The target was a MarR family protein from Clostridium: MIENNKVEYTESEYIEKLVSLFRALQKNFSDYFVEKTEQFGFSGSQLFSILAIYKNPEINIQELSKLLNLSKSTVSGIVDRLVDQGVIIREIPEENRRTVKLSLSQDFSKKFNVVEIRNEFFADIAKNASIDDLKEVVRGLEKFQELIDKSKK

The starting design was a 75-residue minibinder: MSGLTEKQLDRLERQFPQAIKDADEALKKGEIPKWAEEEGIDKEEFLEKGKSREYIMTRAFVYAFQNLIFNPDQE

The predicted pose of the binder on its target:
């Protein structure tokens, strides 16, 4: 077994470091995202419900229950809380009053933007970085993207 | 306005339920899903916290969302 100096890595050691760094970055972002969404008072089941309703306006409790793999009573409780928070609007169609349809409120849509959470993550990192630090990171990522593009041939 | 394109929402709607299904199947065997290993989540931590449905759904959502953000086709 060959011991490496601090400054010198083999190809396999660089590969291991790249994997470790990407795993750490993914975990750091996921932890940041979870923390930010919890500050707004949302659980994972609420988040999925919100996005499912956004993607499928007029989805009903039965359909949402199947997507969440939760009982209708549990899902109804989630929906009740989201309605109370002003996130979801319940509508009862005049032609079929047994079918409750769900949609997102406009007020909530203006308050919640998952892209802004991503941008805040990077802005928080940049807050404590010099422009030279950012240049170094960007150049490294650009090289990595170039290598990825070459490998797709 | 979620900030996601229609194509990104389509991918999330497919990937998120699949991630939950993969987690459910792995947990029945006393294992963790491959996507949790790929995110570097500790096996013992996932098995303990994965007793909570909310934990599974939150981690699956973040996994599917990260696939959208860190895909080479970002804008």
């Amino acid at each position: 077994m060959i011991e490496n100096n601090k400054v010198e890595y083999t190809e396999s050691e660089y590969i291991e470091k790249l994997v470790s760094l990407f795993r750490a970055l993914q975990k750091n972002f996921s932890d940041y995202f979870v923390e930010k969404t919890e500050q707004f008072g949302f659980s994972g089941s609420q988040l999925f419900s919100i996005l499912a309703i956004y993607k499928n306006p007029e989805i009903n409790i039965q359909e949402l229950s199947k997507l969440l793999n939760l009982s209708k009573s549990t899902v109804s409780g989630i929906v009740d809380r989201l309605v109370d928070q002003g996130v979801i609007i319940r509508e009862i169609p005049e032609e079929n009053r047994r079918t409750v349809k769900l949609s997102l409120s406009q007020d909530f849509s203006k308050k919640f933007n998952v892209v802004e959470i991503r941008n805040e993550f990077f802005a928080d990192i940049a807050k404590n970085a010099s422009i030279d630090d950012l240049k170094e990171v960007v150049r490294g990522l650009e090289k990595f993207q170039e290598l990825i593009d070459k490998s797709k041939k | 306005m979620s900030g996601l394109t229609e194509k990104q929402l389509d991918r999330l709607e497919r990937q998120f339920p699949q991630a939950i299904k993969d987690a459910d199947e792995a947990l029945k065997k006393g294992e963790i899903p491959k996507w949790a290993e790929e995110e570097g989540i500790d096996k013992e931590e996932f098995l303990e916290k994965g007793k909570s449905r909310e934990y599974i759904m939150t981690r699956a959502f973040v996994y599917a969302f990260q696939n959208l953000i860190f895909n080479p086709d970002q804008e």

All structures and binding effects here were predicted from modelled interfaces rather than measured.

## Variant 1: E39L

With the starting design as the parent, E39L left predicted affinity about where it was. Binder Glu39, in helix 2, had only grazed target Arg23, Gln26 and Lys27. Leucine lay against target Ser30 and hydrogen-bonded to it through its backbone. Meanwhile, binder Arg59 lost its bonds to target Ser30 and Asp31, and binder Thr58 left target Val34, so gains and losses may have cancelled. The swap was not kept.

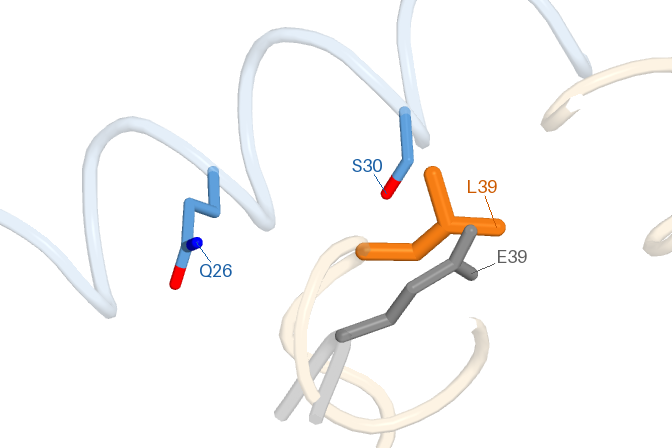
E39L beside target Gln26 and Ser30, with the old side chain gray, the new one orange and target residues blue. These views use one predicted model apiece and draw its polar contacts as dashes; the text counts only contacts that most of the models share.

## Variant 2: T58M

T58M came out roughly equivalent to the parent in modelled binding. In binder helix 4, Thr58 had touched target Val34, while the longer methionine also reached Ser43, Gly44 and Leu47. Binder Met1 picked up target Leu51 and Phe112 too. The contacts did not explain why this brought no benefit, and the parent stayed.

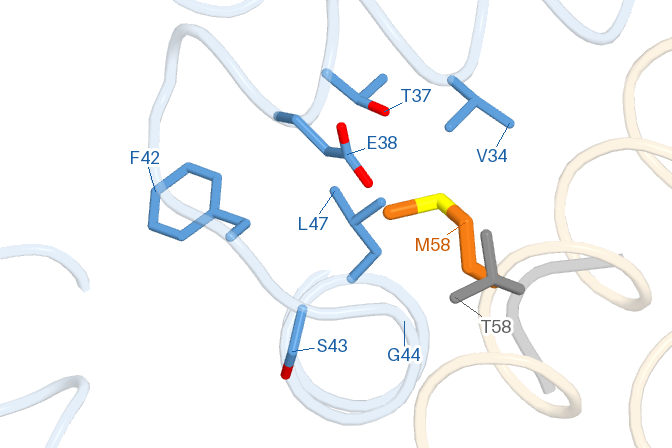
T58M with target Val34, Ser43, Gly44 and Leu47.

## Variant 3: M57Y

As a result of M57Y, predicted affinity rose sharply. The helix 4 tyrosine kept methionine's contacts with target Gly44, Ser45 and Phe48 and added a hydrogen bond to the backbone of target Leu68. A ring with a polar tip plausibly suited this mix of aromatic surface and exposed backbone. Binder Leu4 also gained target Ser109 and Phe112, although losses elsewhere included the salt bridge from binder Asp10 to target Lys55. This became the parent.

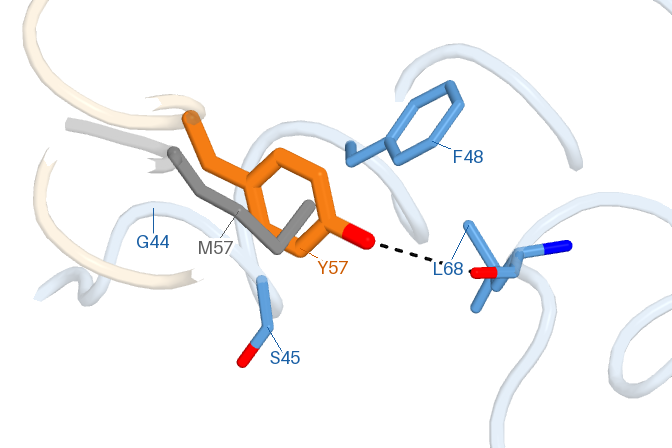
M57Y with target Gly44, Ser45, Phe48 and Leu68.

## Variant 4: E39L

E39L, now on the Tyr57 parent, was a predicted improvement and was kept. Binder Glu39 had hydrogen-bonded to target Lys27 and Ser30; leucine rested against Ser30 and bonded to it through its backbone. Binder Arg59 again lost its bonds to target Ser30 and Asp31, but this time also moved away from the positive charge of target Lys27. That relief might explain why the same swap fared differently here.

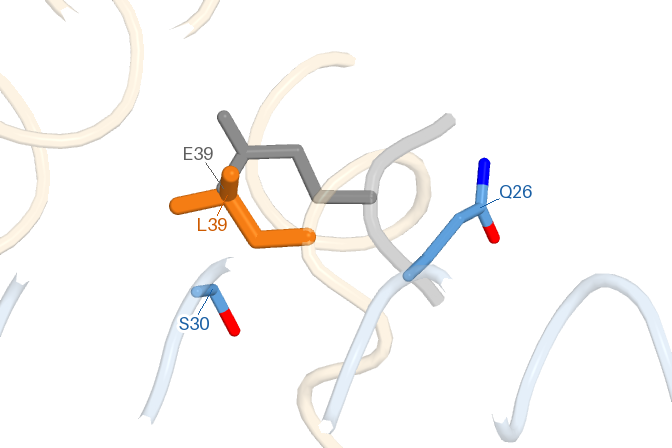
E39L next to target Gln26 and Ser30.

## Variant 5: E13V

For E13V, the model gave improved binding. Glu13, in binder helix 1, had lain against target Tyr54 and Lys55, whereas valine contacted Leu51 and Tyr54. A small nonpolar side chain probably suited that greasy patch better than a carboxylate, which is costly to pull out of water. Val13 was carried forward.

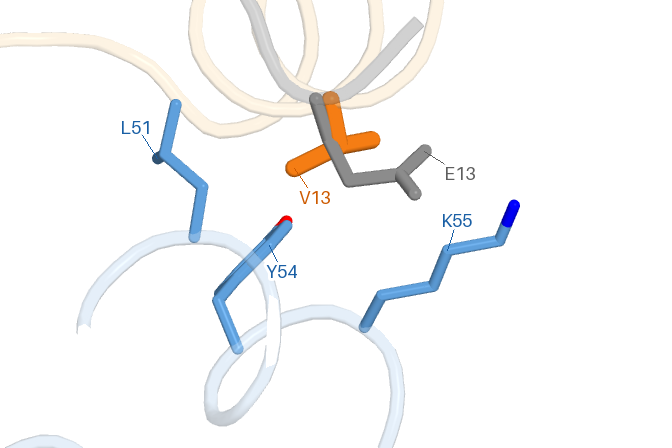
E13V with target Leu51, Tyr54 and Lys55.

## Variant 6: S2N and E54R

Against the parent, S2N with E54R greatly lowered predicted affinity. Binder Ser2, in the N-terminal loop, had only brushed target Asn113, while Glu54 in helix 4 had hydrogen-bonded to target Gly44 and Ser45. The variant could not be placed reliably on the target, so there were no new contacts to interpret, and the pair alone could not show which swap was responsible. Both were dropped.

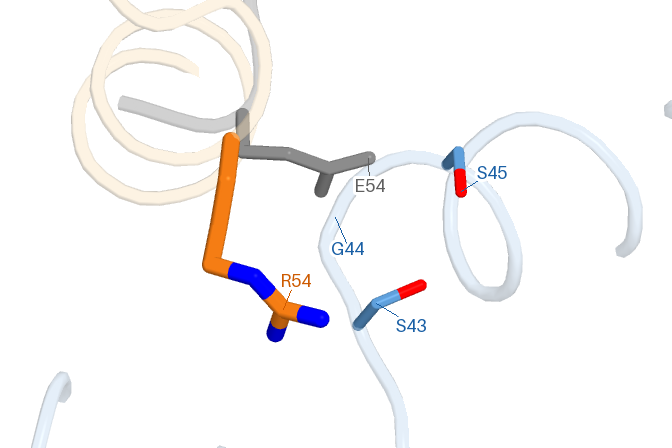
E54R with target Ser43, Gly44 and Ser45.

## Variant 7: F16Y

F16Y came out worse than the parent in computed binding and was discarded. The helix 1 ring still contacted target Leu47, Phe48 and Leu51, and its new hydroxyl bonded to the backbone of Gly44. Binder Arg59 regained target Ser30 and Asp31, while binder Leu39 lost its bond to Ser30. Burying the hydroxyl may have cost more than its hydrogen bond repaid.

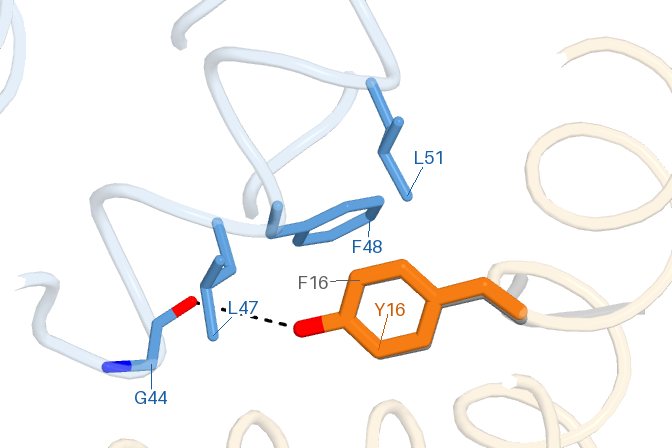
F16Y with target Gly44, Leu47, Phe48 and Leu51.

## Variant 8: E38P and E45S

With E38P and E45S together, expected affinity fell. Binder position 38 only skimmed target Gln26 either way, but serine in helix 3 gave up Glu45's salt bridge to target Lys27. That loss, or proline straining helix 2, could have been the cause. A restored bond from binder Tyr57 to target Leu68 did not compensate, and neither swap was kept.

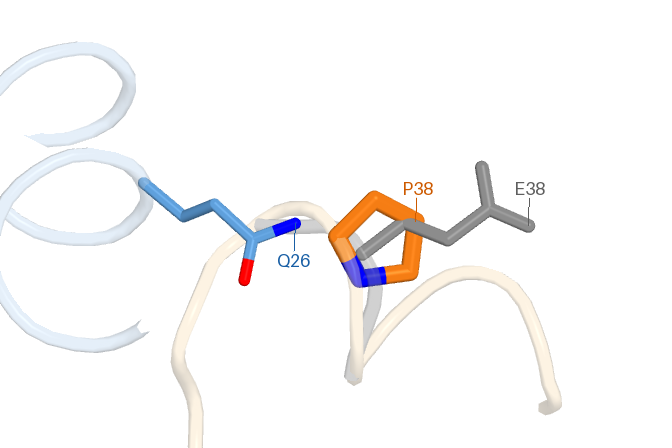
E38P beside target Gln26.

## Variant 9: L9Y

L9Y was a large predicted step back from the parent. In binder helix 1, both leucine and tyrosine leaned on target Tyr54. Nearby, binder Leu4 lost its backbone hydrogen bond and packing with target Ser109, though it gained Val114. The bulkier ring may have dislodged the binder's N-terminal loop. Leu9 stayed.

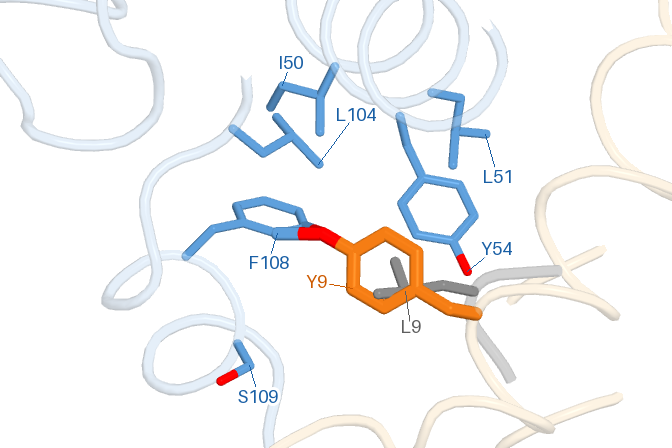
L9Y with target Leu51, Tyr54, Leu104, Phe108 and Ser109.

## Variant 10: P17F and T58M

For P17F plus T58M, the model returned better binding, and both were carried forward. Binder Pro17, in helix 1, had made no consistent contact, while phenylalanine reached target Phe48, Leu51, Ala52 and Lys55. Binder Met58 kept target Val34 and added Thr37, Ser43 and Leu47.

Covering more nonpolar surface was the likely benefit. T58M alone had been neutral, but on a different parent, so the credit could not be assigned to either swap.

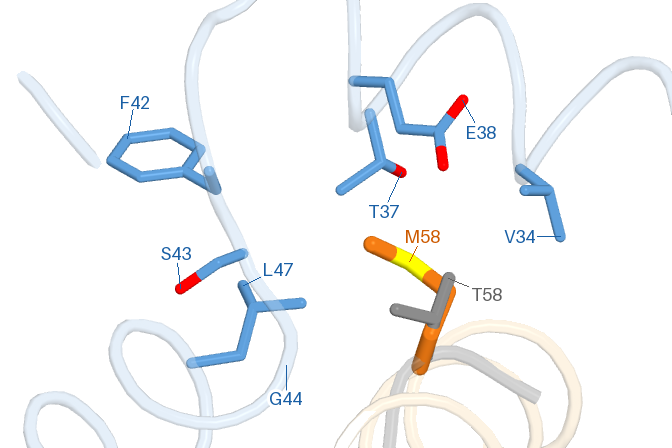
T58M with target Val34, Thr37, Ser43 and Leu47.

## Variant 11: L9M and F61L

Relative to the parent, L9M with F61L cut predicted affinity severely. Binder Phe61, in helix 4, had spanned target Thr37, Leu47, Leu51, Phe108 and Phe112; leucine retained only Leu47. Binder Met9 held target Tyr54 but lost Leu104. An underfilled pocket around position 61 was a plausible cause, though neither swap was tested alone. Both were rejected.

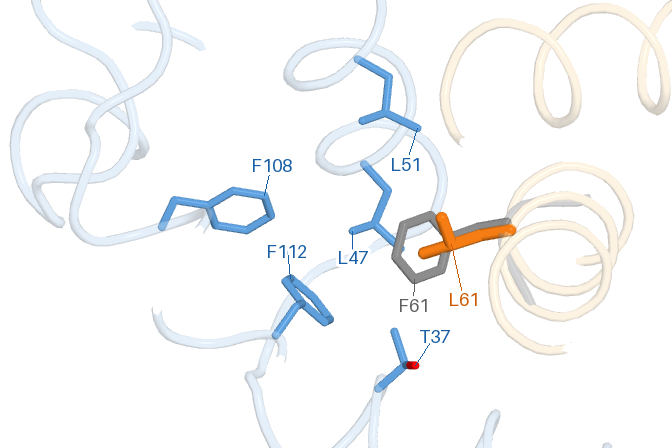
F61L with target Thr37, Leu47, Leu51, Phe108 and Phe112.

## Variant 12: G3Q

G3Q was about level with the parent in modelled binding. Gly3, in the binder's N-terminal loop, had hardly met the target, whereas glutamine lay along target Ser109 and Lys110. Contact between such flexible, polar side chains may have been worth little, and the swap was not adopted.

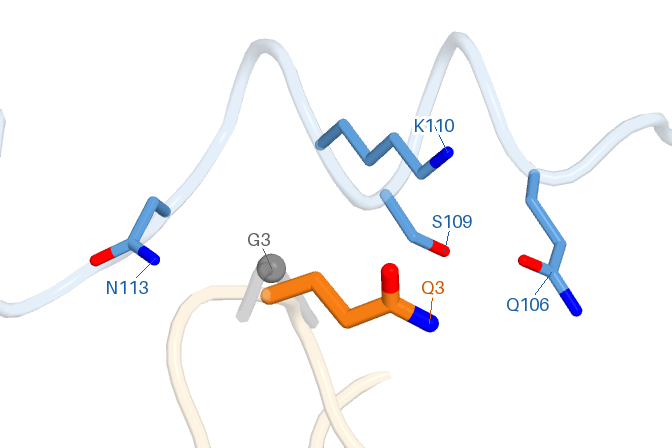
G3Q with target Gln106, Ser109, Lys110 and Asn113.

## Variant 13: S2N

With S2N alone, predicted affinity held. Binder Ser2 had made a backbone hydrogen bond to target Asn113, which asparagine only grazed, so that bond appeared dispensable. This pointed toward E54R, or the combination, as the trouble in variant 6, although the parent had since changed. Ser2 remained.

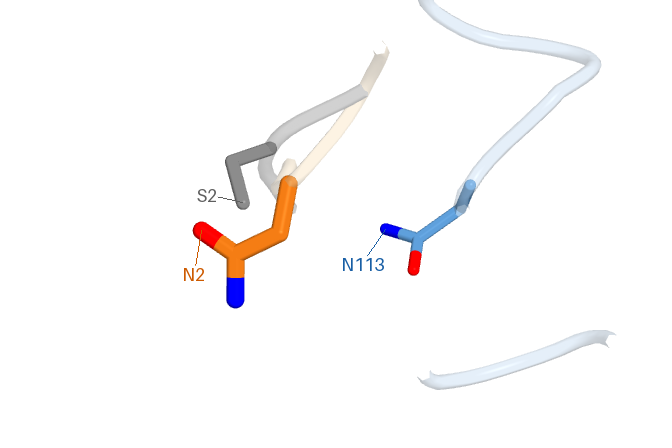
S2N beside target Asn113.

## Variant 14: M58F and F65V

M58F with F65V, both in helix 4, was a predicted regression and was dropped. Binder Phe58 kept target Val34, Thr37 and Leu47, trading Ser43 for Glu38. Binder Phe65 had nestled against target Phe112, Val114 and Ile117, but valine made no lasting contact. Uncovering that hydrophobic patch seemed the likelier cost, though a contribution from the rigid ring at 58 could not be excluded.

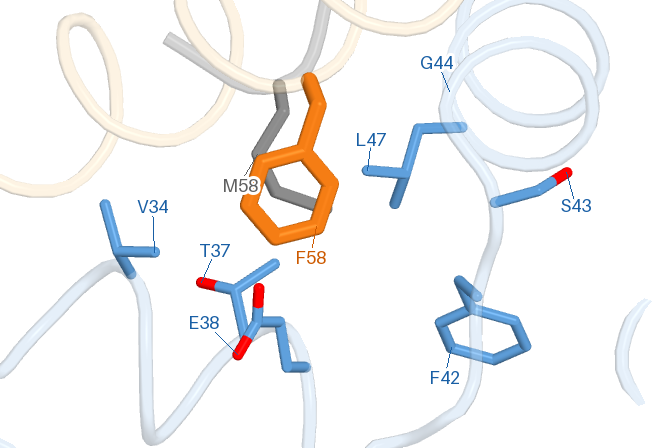
M58F with target Val34, Thr37, Glu38, Ser43 and Leu47.

## Variant 15: I69V

For I69V, the model showed essentially unaltered binding. Near the end of binder helix 4, valine reached the same target residues as isoleucine: Phe33, Val114 and Arg118. Both side chains are beta-branched and nonpolar, and the extra carbon apparently mattered little. The parent kept Ile69.

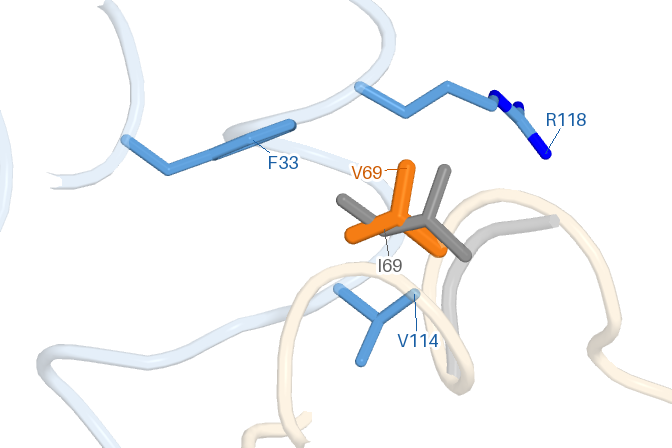
I69V with target Phe33, Val114 and Arg118.

## Variant 16: E6L and V13M

E6L with V13M, both in helix 1, kept predicted affinity near the parent's level. Binder position 6 stayed at the fringe of target Tyr54, giving leucine little to bury. Binder Met13 retained target Tyr54 and Lys55 but lost valine's contact with Leu51. The longer side chain found no additional partner, and neither swap went forward.

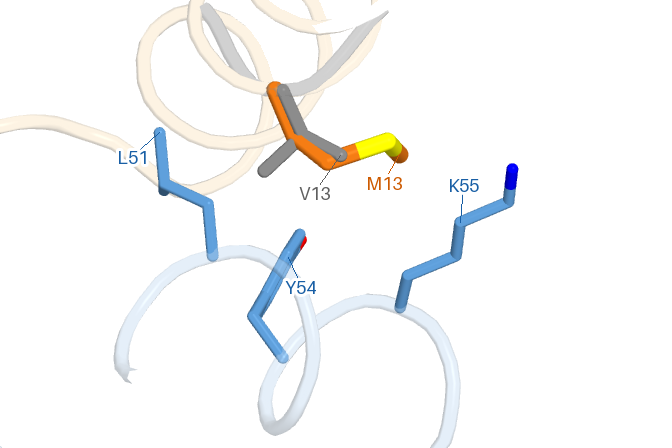
V13M with target Leu51, Tyr54 and Lys55.

## Variant 17: L9F

L9F fared worse than the parent in computed binding. Phenylalanine kept leucine's contacts with target Tyr54 and Leu104 and added Leu51 and Phe108. However, binder Leu4 lost its packing against target Ser109, and binder Phe61 lost target Phe108. The ring seemed to win its contacts at its neighbours' expense, and it was not kept.

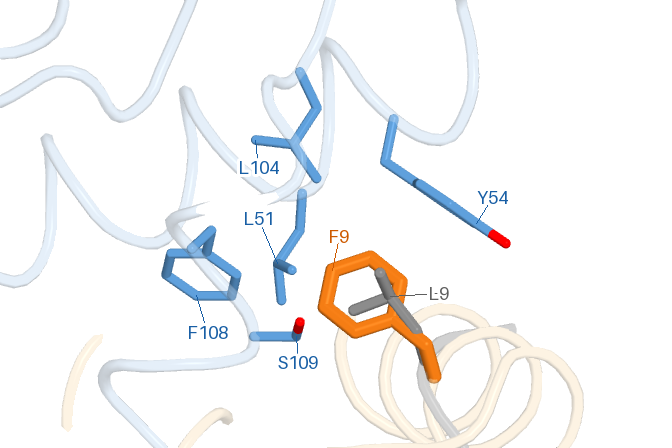
L9F with target Leu51, Tyr54, Leu104, Phe108 and Ser109.

## Variant 18: E54K

After E54K, expected affinity was about the same. Binder Glu54 had hydrogen-bonded to the backbone of target Gly44 and Ser45 and to the Ser45 side chain, while lysine scarcely reached either residue. Neither losing those bonds nor reversing the charge therefore seemed enough to explain variant 6, whose cause remained unresolved. Glu54 stayed.

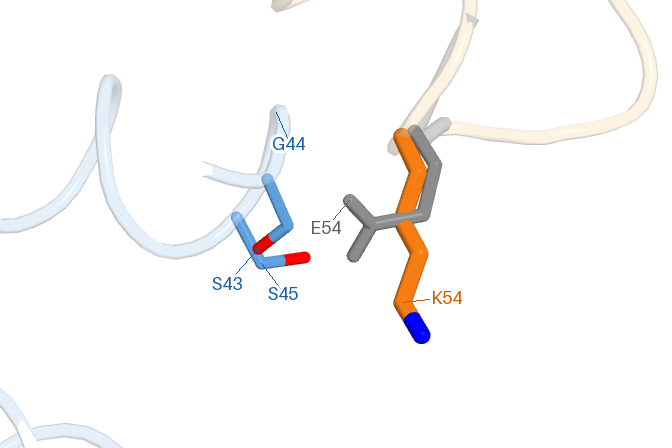
E54K with target Ser43, Gly44 and Ser45.

## Variant 19: L9W and I41W

L9W with I41W was a predicted setback. Binder Trp9 added target Leu51, Phe108, Ser109 and Phe112 to leucine's contacts. In a binder loop, Trp41 exchanged target Lys27 for Ser30, Val34 and a hydrogen bond to Asp31. Backbone bonds from binder Leu4 to target Ser109 and from binder Leu39 to target Lys27 disappeared. The disturbance at Leu4 echoed the other rings tried at position 9, but either tryptophan could have contributed. Neither was kept.

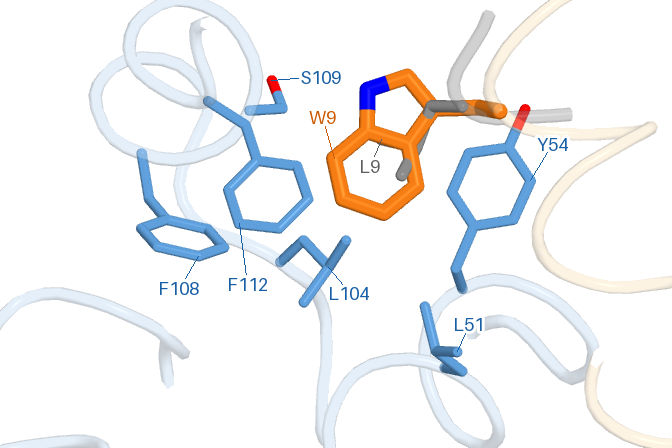
L9W with target Leu51, Tyr54, Leu104, Phe108, Ser109 and Phe112.

## The final design and what the target favored

The best design was variant 10, which carried E13V, P17F, E39L, M57Y and T58M: MSGLTEKQLDRLVRQFFQAIKDADEALKKGEIPKWAEELGIDKEEFLEKGKSREYIYMRAFVYAFQNLIFNPDQE

It was predicted to bind far better than the starting design, and its interface was modelled with confidence.

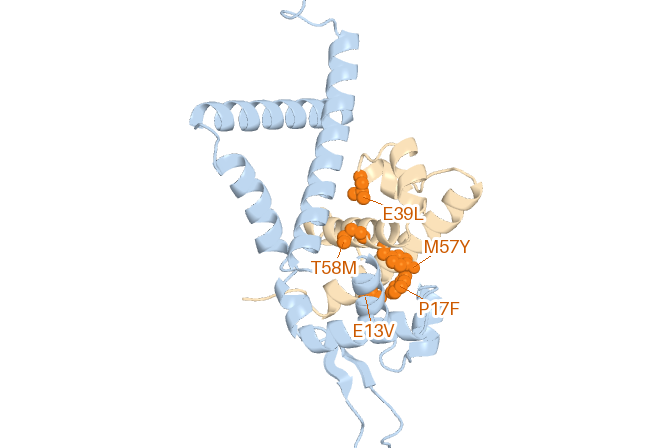
The final complex, with the target pale blue, the binder pale orange and side chains that differ from the start as orange spheres.

The predictions favored a broad hydrophobic face built from binder helices 1 and 4. On helix 1, that meant nonpolar Val13, Phe16 and Phe17 over the target patch of Phe48, Leu51 and Tyr54, with a medium-sized leucine at position 9. On helix 4, tyrosine at 57 gave the largest single gain, reaching target Leu68, although its hydrogen bond there came and went. Binder Met58 lay between target Val34 and Leu47, and the large rings of binder Phe61 and Phe65 covered the surface around target Phe112. Outside those helices, binder Leu39 against target Ser30 helped once Tyr57 was present.

The predictions disfavored aromatic residues at binder position 9, all of which came with loss of packing between binder Leu4 and target Ser109, and they disfavored a hydroxyl on binder Phe16. Shrinking binder Phe61 or Phe65, placing arginine at 54, and combining Pro38 with Ser45 also looked risky, though that evidence came only from paired swaps. Binder positions 2, 3, 6 and 69 tolerated change without benefit, as did lysine at 54. Extra contacts alone were a poor guide, since a larger side chain could touch more of the target and still lower predicted affinity.